Student: The target is a TolC family protein from Bacteroidota, possibly just one domain: MKKIEVNIQSEINFKQSVLKAVGEASDALVQIQKLEEQQKIAEGLIVKSNETVKKADILFKYNSTTYVEVILVQTNKLQSELDLASLKTQRLNAITSVYRAVGGGWQ
The starting design is a 67-residue minibinder: MKDDERTIAQKKLEKAHQKFFDLPDKRLKSLKSGGHDGDPDDTVAESLKAQKPWQKAQKVYNAALAA

The two are predicted to dock like this:
């Protein structure tokens, strides 16, 4: 009776481990897709901020603003670039999580 | 719900970003149409006023992204 119970429990534990690995991989793949969409939006914001830096430089050249405005626009652009870098890092982490879920569960 | 929060935060960020980064474009178009130059200090003050909602939206979005 104890040997049969151990075999049944081992089979249950294996099936639970496979279901956990499949769930973790599925969650990571969904996260990758969402991060890719967010990265596209962030890239569009950076394109617009680059255009704005150029317009701020023109306004400064015509004495229609101060250099403080140029620095302000450039600083805000840099913040947007840092957010894109964070999104790229999170996407790589999610990809690593897929490998962990499908590869790490075998060990 | 987590996805809805990220999407809502990103849309608010895009809107605030647009308001802040459109100011130089609006001023340049006014200059080309023969409008008067504003006082540069008032121009900076207007941009600083628009920066705060953008920075707040950025913080909310970064928090939603990290969650």
How does it sit?

Tutor: Two binder helices lie along a mostly helical surface. The first runs from target Lys34 past Leu45 to Leu59; the second returns from the target's Thr65 loop past Asn76 to Leu87. All structures and binding effects here come from computational prediction, not measurement. Each variant is compared with the best design so far, the reference.

Student: Binder Thr43, in the second helix, only grazes target Ser64, Thr65 and Glu69. How does Thr43 to Phe stack up against the start?

Tutor: Far ahead in predicted binding, so it becomes the reference. The ring packs against target Leu59, Thr65 and Glu69, probably filling space that threonine leaves empty.

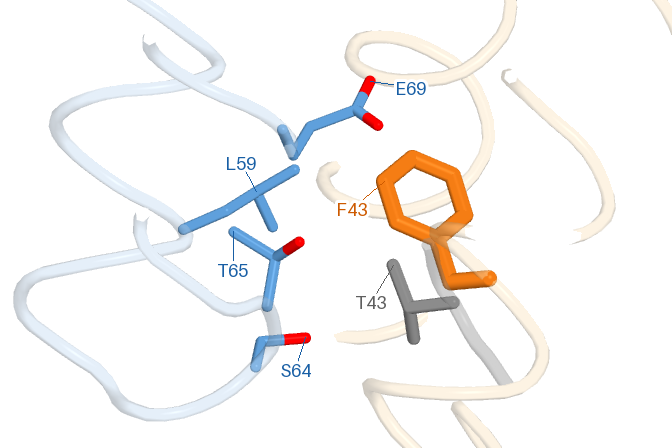
Thr43 to Phe near target Leu59, Thr65 and Glu69, with the old side chain gray, the new orange and target residues blue. Each close-up shows one of several predicted models, with close polar atoms joined by dashes; the text goes by what most predictions agree on, which may be fewer bonds.

Student: Binder Pro24, in the first helix, rests on target Thr52. What should we expect from Pro24 to His?

Tutor: It is expected to enhance binding, and is carried forward. Histidine keeps Thr52, reaches target Ala56, Leu59 and Val73, and hydrogen-bonds to Glu69. A ring with polar nitrogens seems to suit this mixed surface, and removing proline may also help the helix.

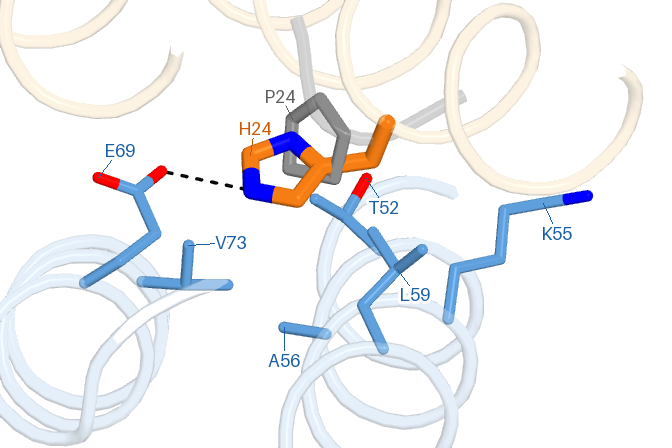
Pro24 to His among target Thr52, Ala56, Leu59, Glu69 and Val73.

Student: In the same helix, Glu14 lies against target Leu45, while Arg27 touches target Leu59 and hydrogen-bonds to Ser64's backbone. What's the verdict on Glu14 to Val with Arg27 to Ile?

Tutor: Very unfavourable, with much weaker predicted binding. No reliable pose emerges. Isoleucine cannot make arginine's hydrogen bond, and both replacements branch close to the backbone, which helices tend to dislike, but neither can be singled out.

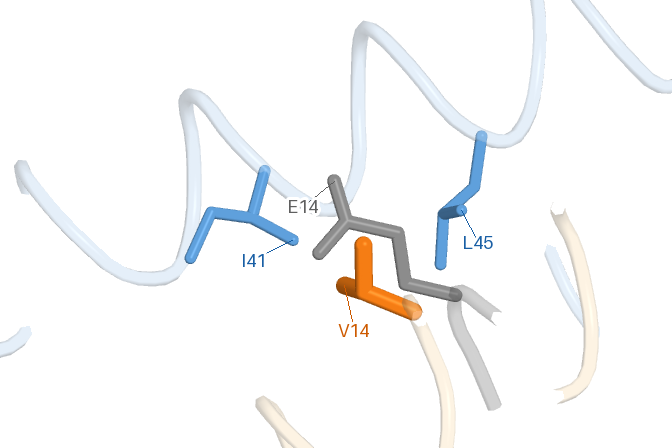
Glu14 to Val, overlaid on the earlier pose beside target Ile41 and Leu45.

Student: Binder Phe43 contacts target Leu59, Thr65 and Glu69, and binder Val44 contacts target Thr66. How does Phe43 to Glu with Val44 to Ile compare?

Tutor: It is predicted to fall behind. Ile44 keeps Thr66, but Glu43 merely brushes target Ser64. Losing the ring and bringing a negative charge near Glu69 is the likelier cause, though the mutations come together.

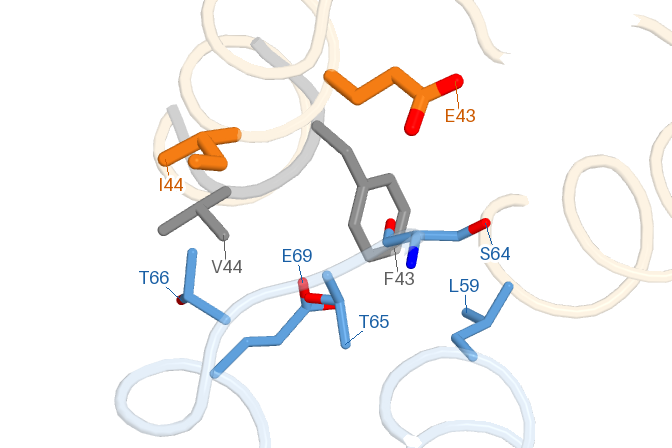
Phe43 to Glu and Val44 to Ile near target Leu59, Thr65, Thr66 and Glu69.

Student: Leu31, late in the first helix, leans on target Tyr62. What is the expected effect of Leu31 to Ile?

Tutor: Essentially none, so leucine stays. Isoleucine keeps Tyr62 and adds target Ser64; either hydrophobic shape apparently serves.

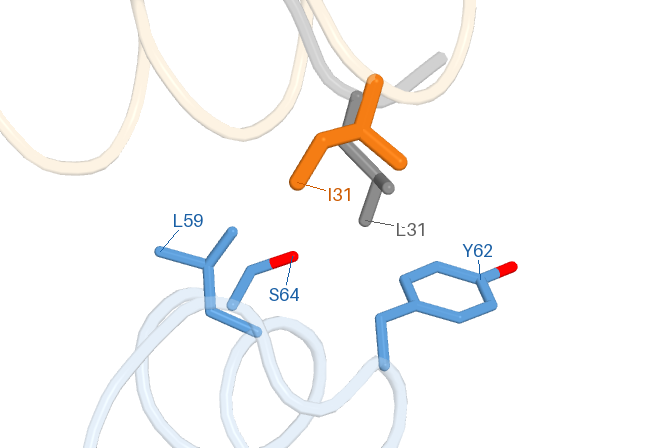
Leu31 to Ile beside target Tyr62 and Ser64.

Student: Back to binder Glu14, against target Leu45. What's the verdict on Glu14 to Asp?

Tutor: Neutral, with predicted binding about unchanged, so glutamate remains. The shorter aspartate hardly reaches Leu45, suggesting that this contact contributes little.

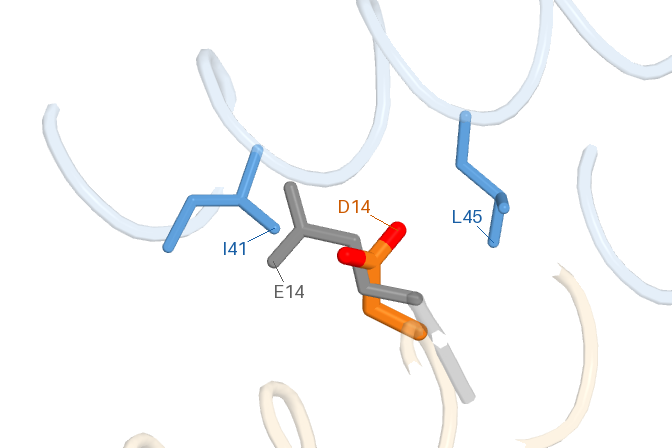
Glu14 to Asp near target Ile41 and Leu45.

Student: Gln58, in the second helix, packs against target Gln79 and hydrogen-bonds to Asp83. How does Gln58 to Phe stack up?

Tutor: Behind the reference in the prediction. The ring keeps Gln79 but cannot donate that hydrogen bond. Binder Tyr61 bonds to Asp83 instead, apparently without making up the loss.

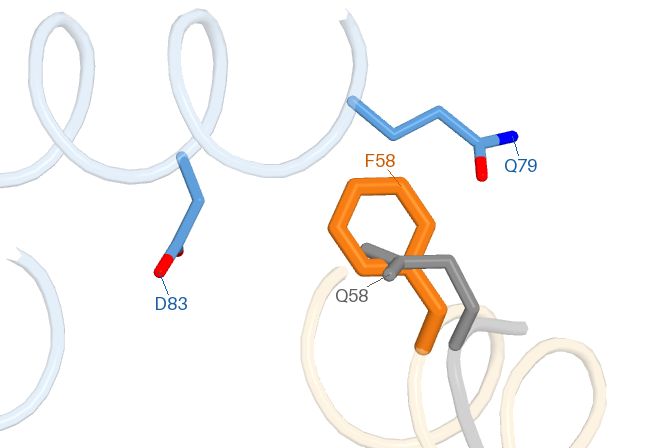
Gln58 to Phe beside target Gln79 and Asp83.

Student: Gln10, in the first helix, touches target Gln38 and Ile41 and hydrogen-bonds to Gln38's backbone. What should Gln10 to Lys do?

Tutor: It is expected to diminish binding greatly. Lysine keeps only Ile41, and binder Asp3 and Arg6 lose contacts with target Lys34, Gln38 and Gln90. The glutamine probably anchors this end of the helix.

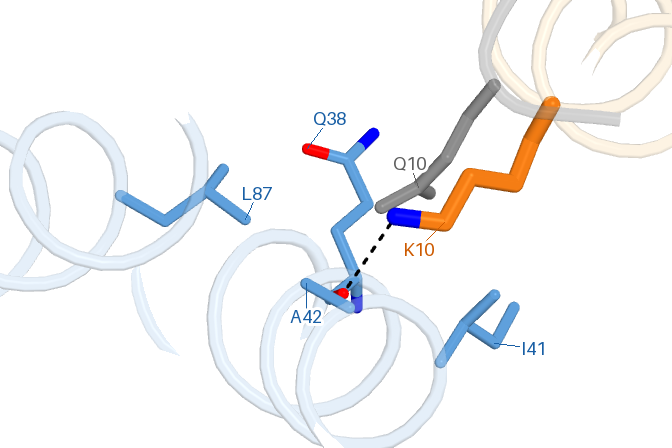
Gln10 to Lys near target Gln38 and Ile41.

Student: Binder Phe20, midway along that helix, now just skims target Thr52 and Asn76. Your verdict on Phe20 to Tyr?

Tutor: Neutral in predicted binding, and not adopted. Tyrosine hydrogen-bonds to target Glu69 and packs against Val73, so the contacts alone don't explain the result.

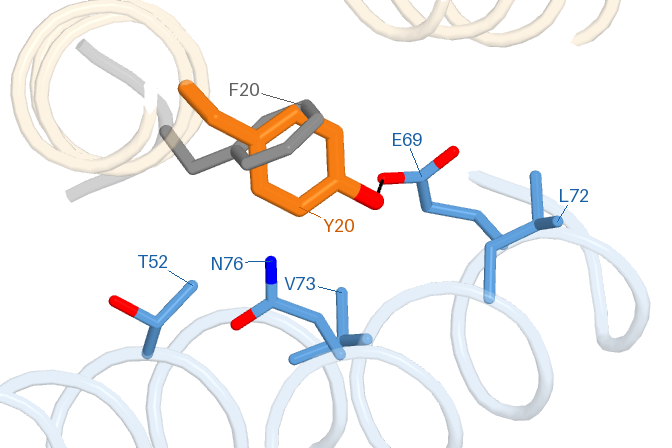
Phe20 to Tyr among target Thr52, Glu69, Val73 and Asn76.

Student: Gln51, in the second helix, has only glancing contact with target Leu72. Where does Gln51 to Asn land?

Tutor: Roughly level in the prediction, so glutamine stays. Asparagine packs against Leu72 and hydrogen-bonds to target Asn76, while binder His24 loses its packing on target Glu69. The changes may cancel.

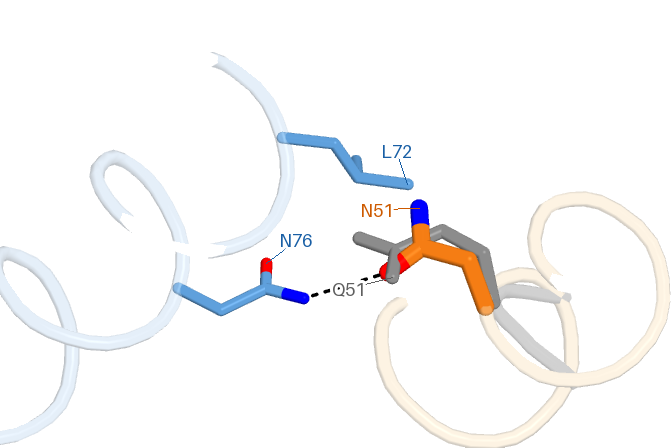
Gln51 to Asn beside target Leu72 and Asn76.

Student: Binder Phe20 skims target Thr52 and Asn76, and Asp39, in the binder's loop, has no lasting target contact. What do you expect from Phe20 to Leu with Asp39 to Pro?

Tutor: The pair is expected to enhance binding, and both enter the reference. Neither gains contacts, though binder His17 now packs against target Asn76 and Phe43 loses target Glu69. Proline might stiffen the loop, or leucine leave neighbours more room, but the credit cannot be assigned.

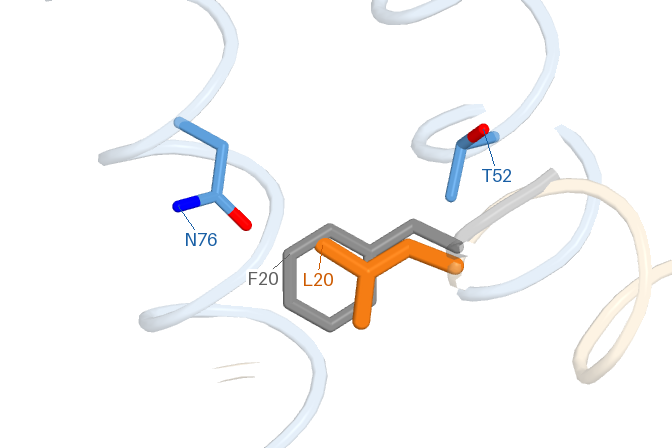
Phe20 to Leu near target Thr52 and Asn76.

Student: Binder His17 sits against target Leu45 and Asn76 and hydrogen-bonds to Ser80. What's the verdict on His17 to Arg?

Tutor: Strongly unfavourable, with far weaker predicted binding. Arginine keeps Leu45 and Ser80 but loses Asn76, and binder Phe21 and Asp25 stop packing against target Lys55. A compact ring probably fits better than a long, charged chain.

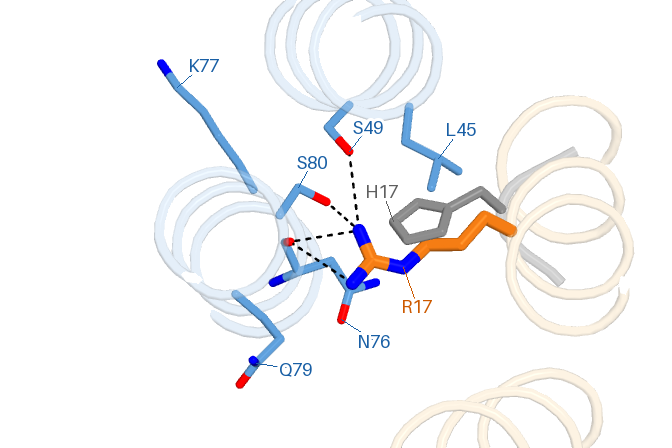
His17 to Arg among target Leu45, Asn76 and Ser80.

Student: Asp37, in the binder's loop, hydrogen-bonds to target Ser64. How does Asp37 to Ile compare?

Tutor: It is predicted to be about level, and aspartate stays. Isoleucine only grazes Ser64, so the hydrogen bond seems dispensable, perhaps because water competes for it.

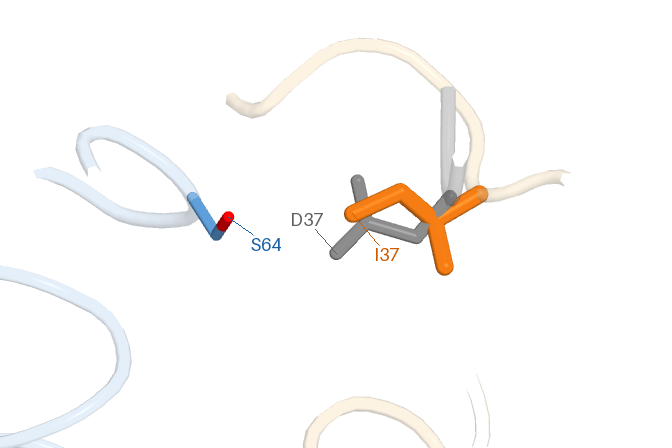
Asp37 to Ile beside target Ser64.

Student: Leu13, in the first helix, scarcely meets target Leu45 and Asp83. What is the expected effect of Leu13 to Tyr?

Tutor: A large loss of binding is expected. Tyrosine packs against Leu45 and hydrogen-bonds to target Ser80, while binder His17 loses both, along with Asn76, and shifts toward target Lys48, Ser49 and Thr52. The bigger residue seems to displace a useful neighbour.

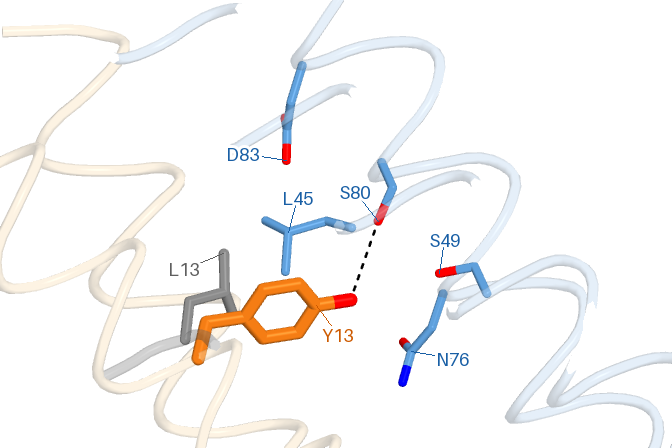
Leu13 to Tyr near target Leu45, Asn76, Ser80 and Asp83.

Student: In the second helix, Phe43 covers target Leu59 and Thr65, and Trp54 covers target Asn76 and Gln79. Your verdict on Phe43 to Ile with Trp54 to His?

Tutor: Very unfavourable for predicted binding. Ile43 makes no consistent contact, and His54 keeps only Asn76. Both smaller side chains probably give up useful surface, though their shares are unknown.

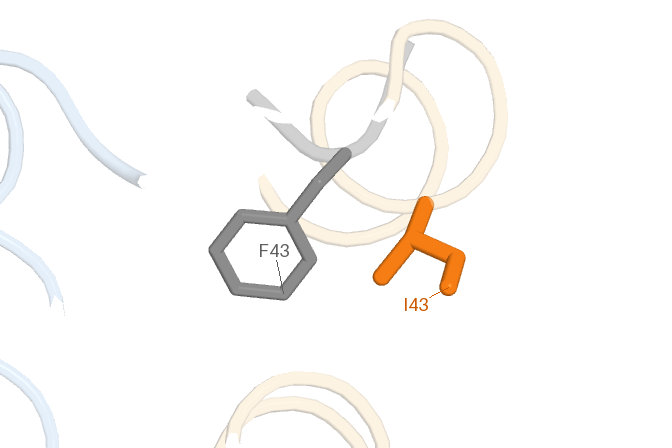
Phe43 to Ile, with the old binder overlaid on the new pose and no target residue near enough to draw.

Student: Leu28, in the first helix, nestles against target Lys55, Ile58 and Leu59. How does Leu28 to Ile stack up?

Tutor: Behind, by the prediction. Isoleucine keeps all three, yet binder His17 moves off target Leu45, Asn76 and Ser80. Different branching may nudge the helix; the local contacts offer no explanation.

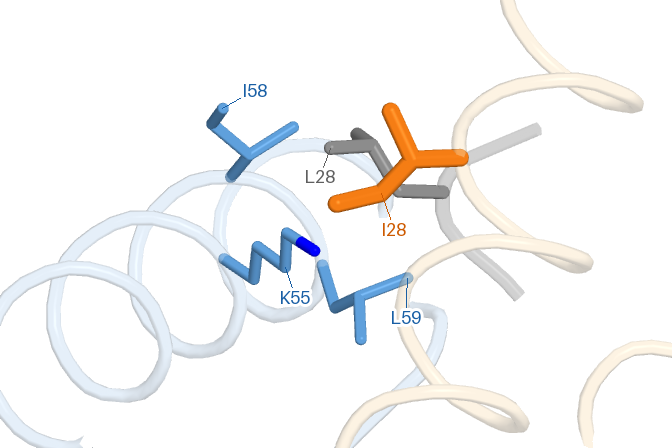
Leu28 to Ile against target Lys55, Ile58 and Leu59.

Student: Which design is best overall?

Tutor: The one carrying Thr43 to Phe, Pro24 to His, Phe20 to Leu and Asp39 to Pro. It has a confidently modelled interface and is predicted to bind far better than the start: MKDDERTIAQKKLEKAHQKLFDLHDKRLKSLKSGGHDGPPDDFVAESLKAQKPWQKAQKVYNAALAA

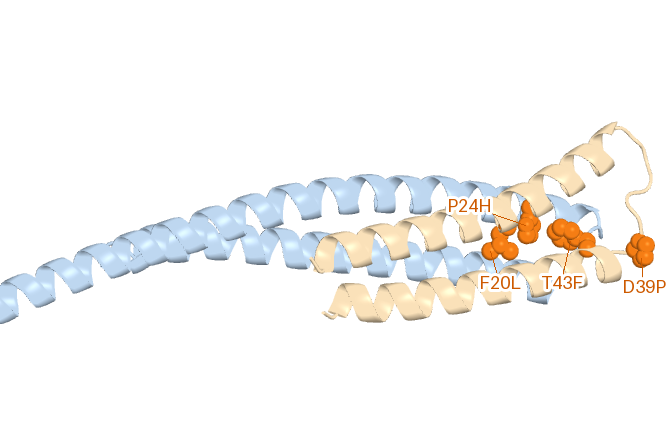
The final complex, with the target pale blue, the binder pale orange and the changed side chains as orange spheres.

Student: So what does this target want from a binder?

Tutor: The predictions favor covering target Leu59 and its surroundings with an aromatic ring at binder position 43, histidine at 24 bonding to target Glu69, and leucine at 28. Elsewhere they favor well-fitted polar residues: binder Gln10 at target Gln38's backbone, His17 among target Leu45, Asn76 and Ser80, and Gln58 at target Asp83. Binder Arg27 and Trp54 look worth keeping, as does the Leu20 and Pro39 pair, although that evidence comes only from double mutations.

Binder positions 31, 37 and 51 tolerate the replacements tried, as do 14 with aspartate and 20 with tyrosine. The predictions argue against long positive side chains at 10 and 17, a bulky ring at 13, phenylalanine at 58, isoleucine at 28 and, probably, giving up the ring at 43.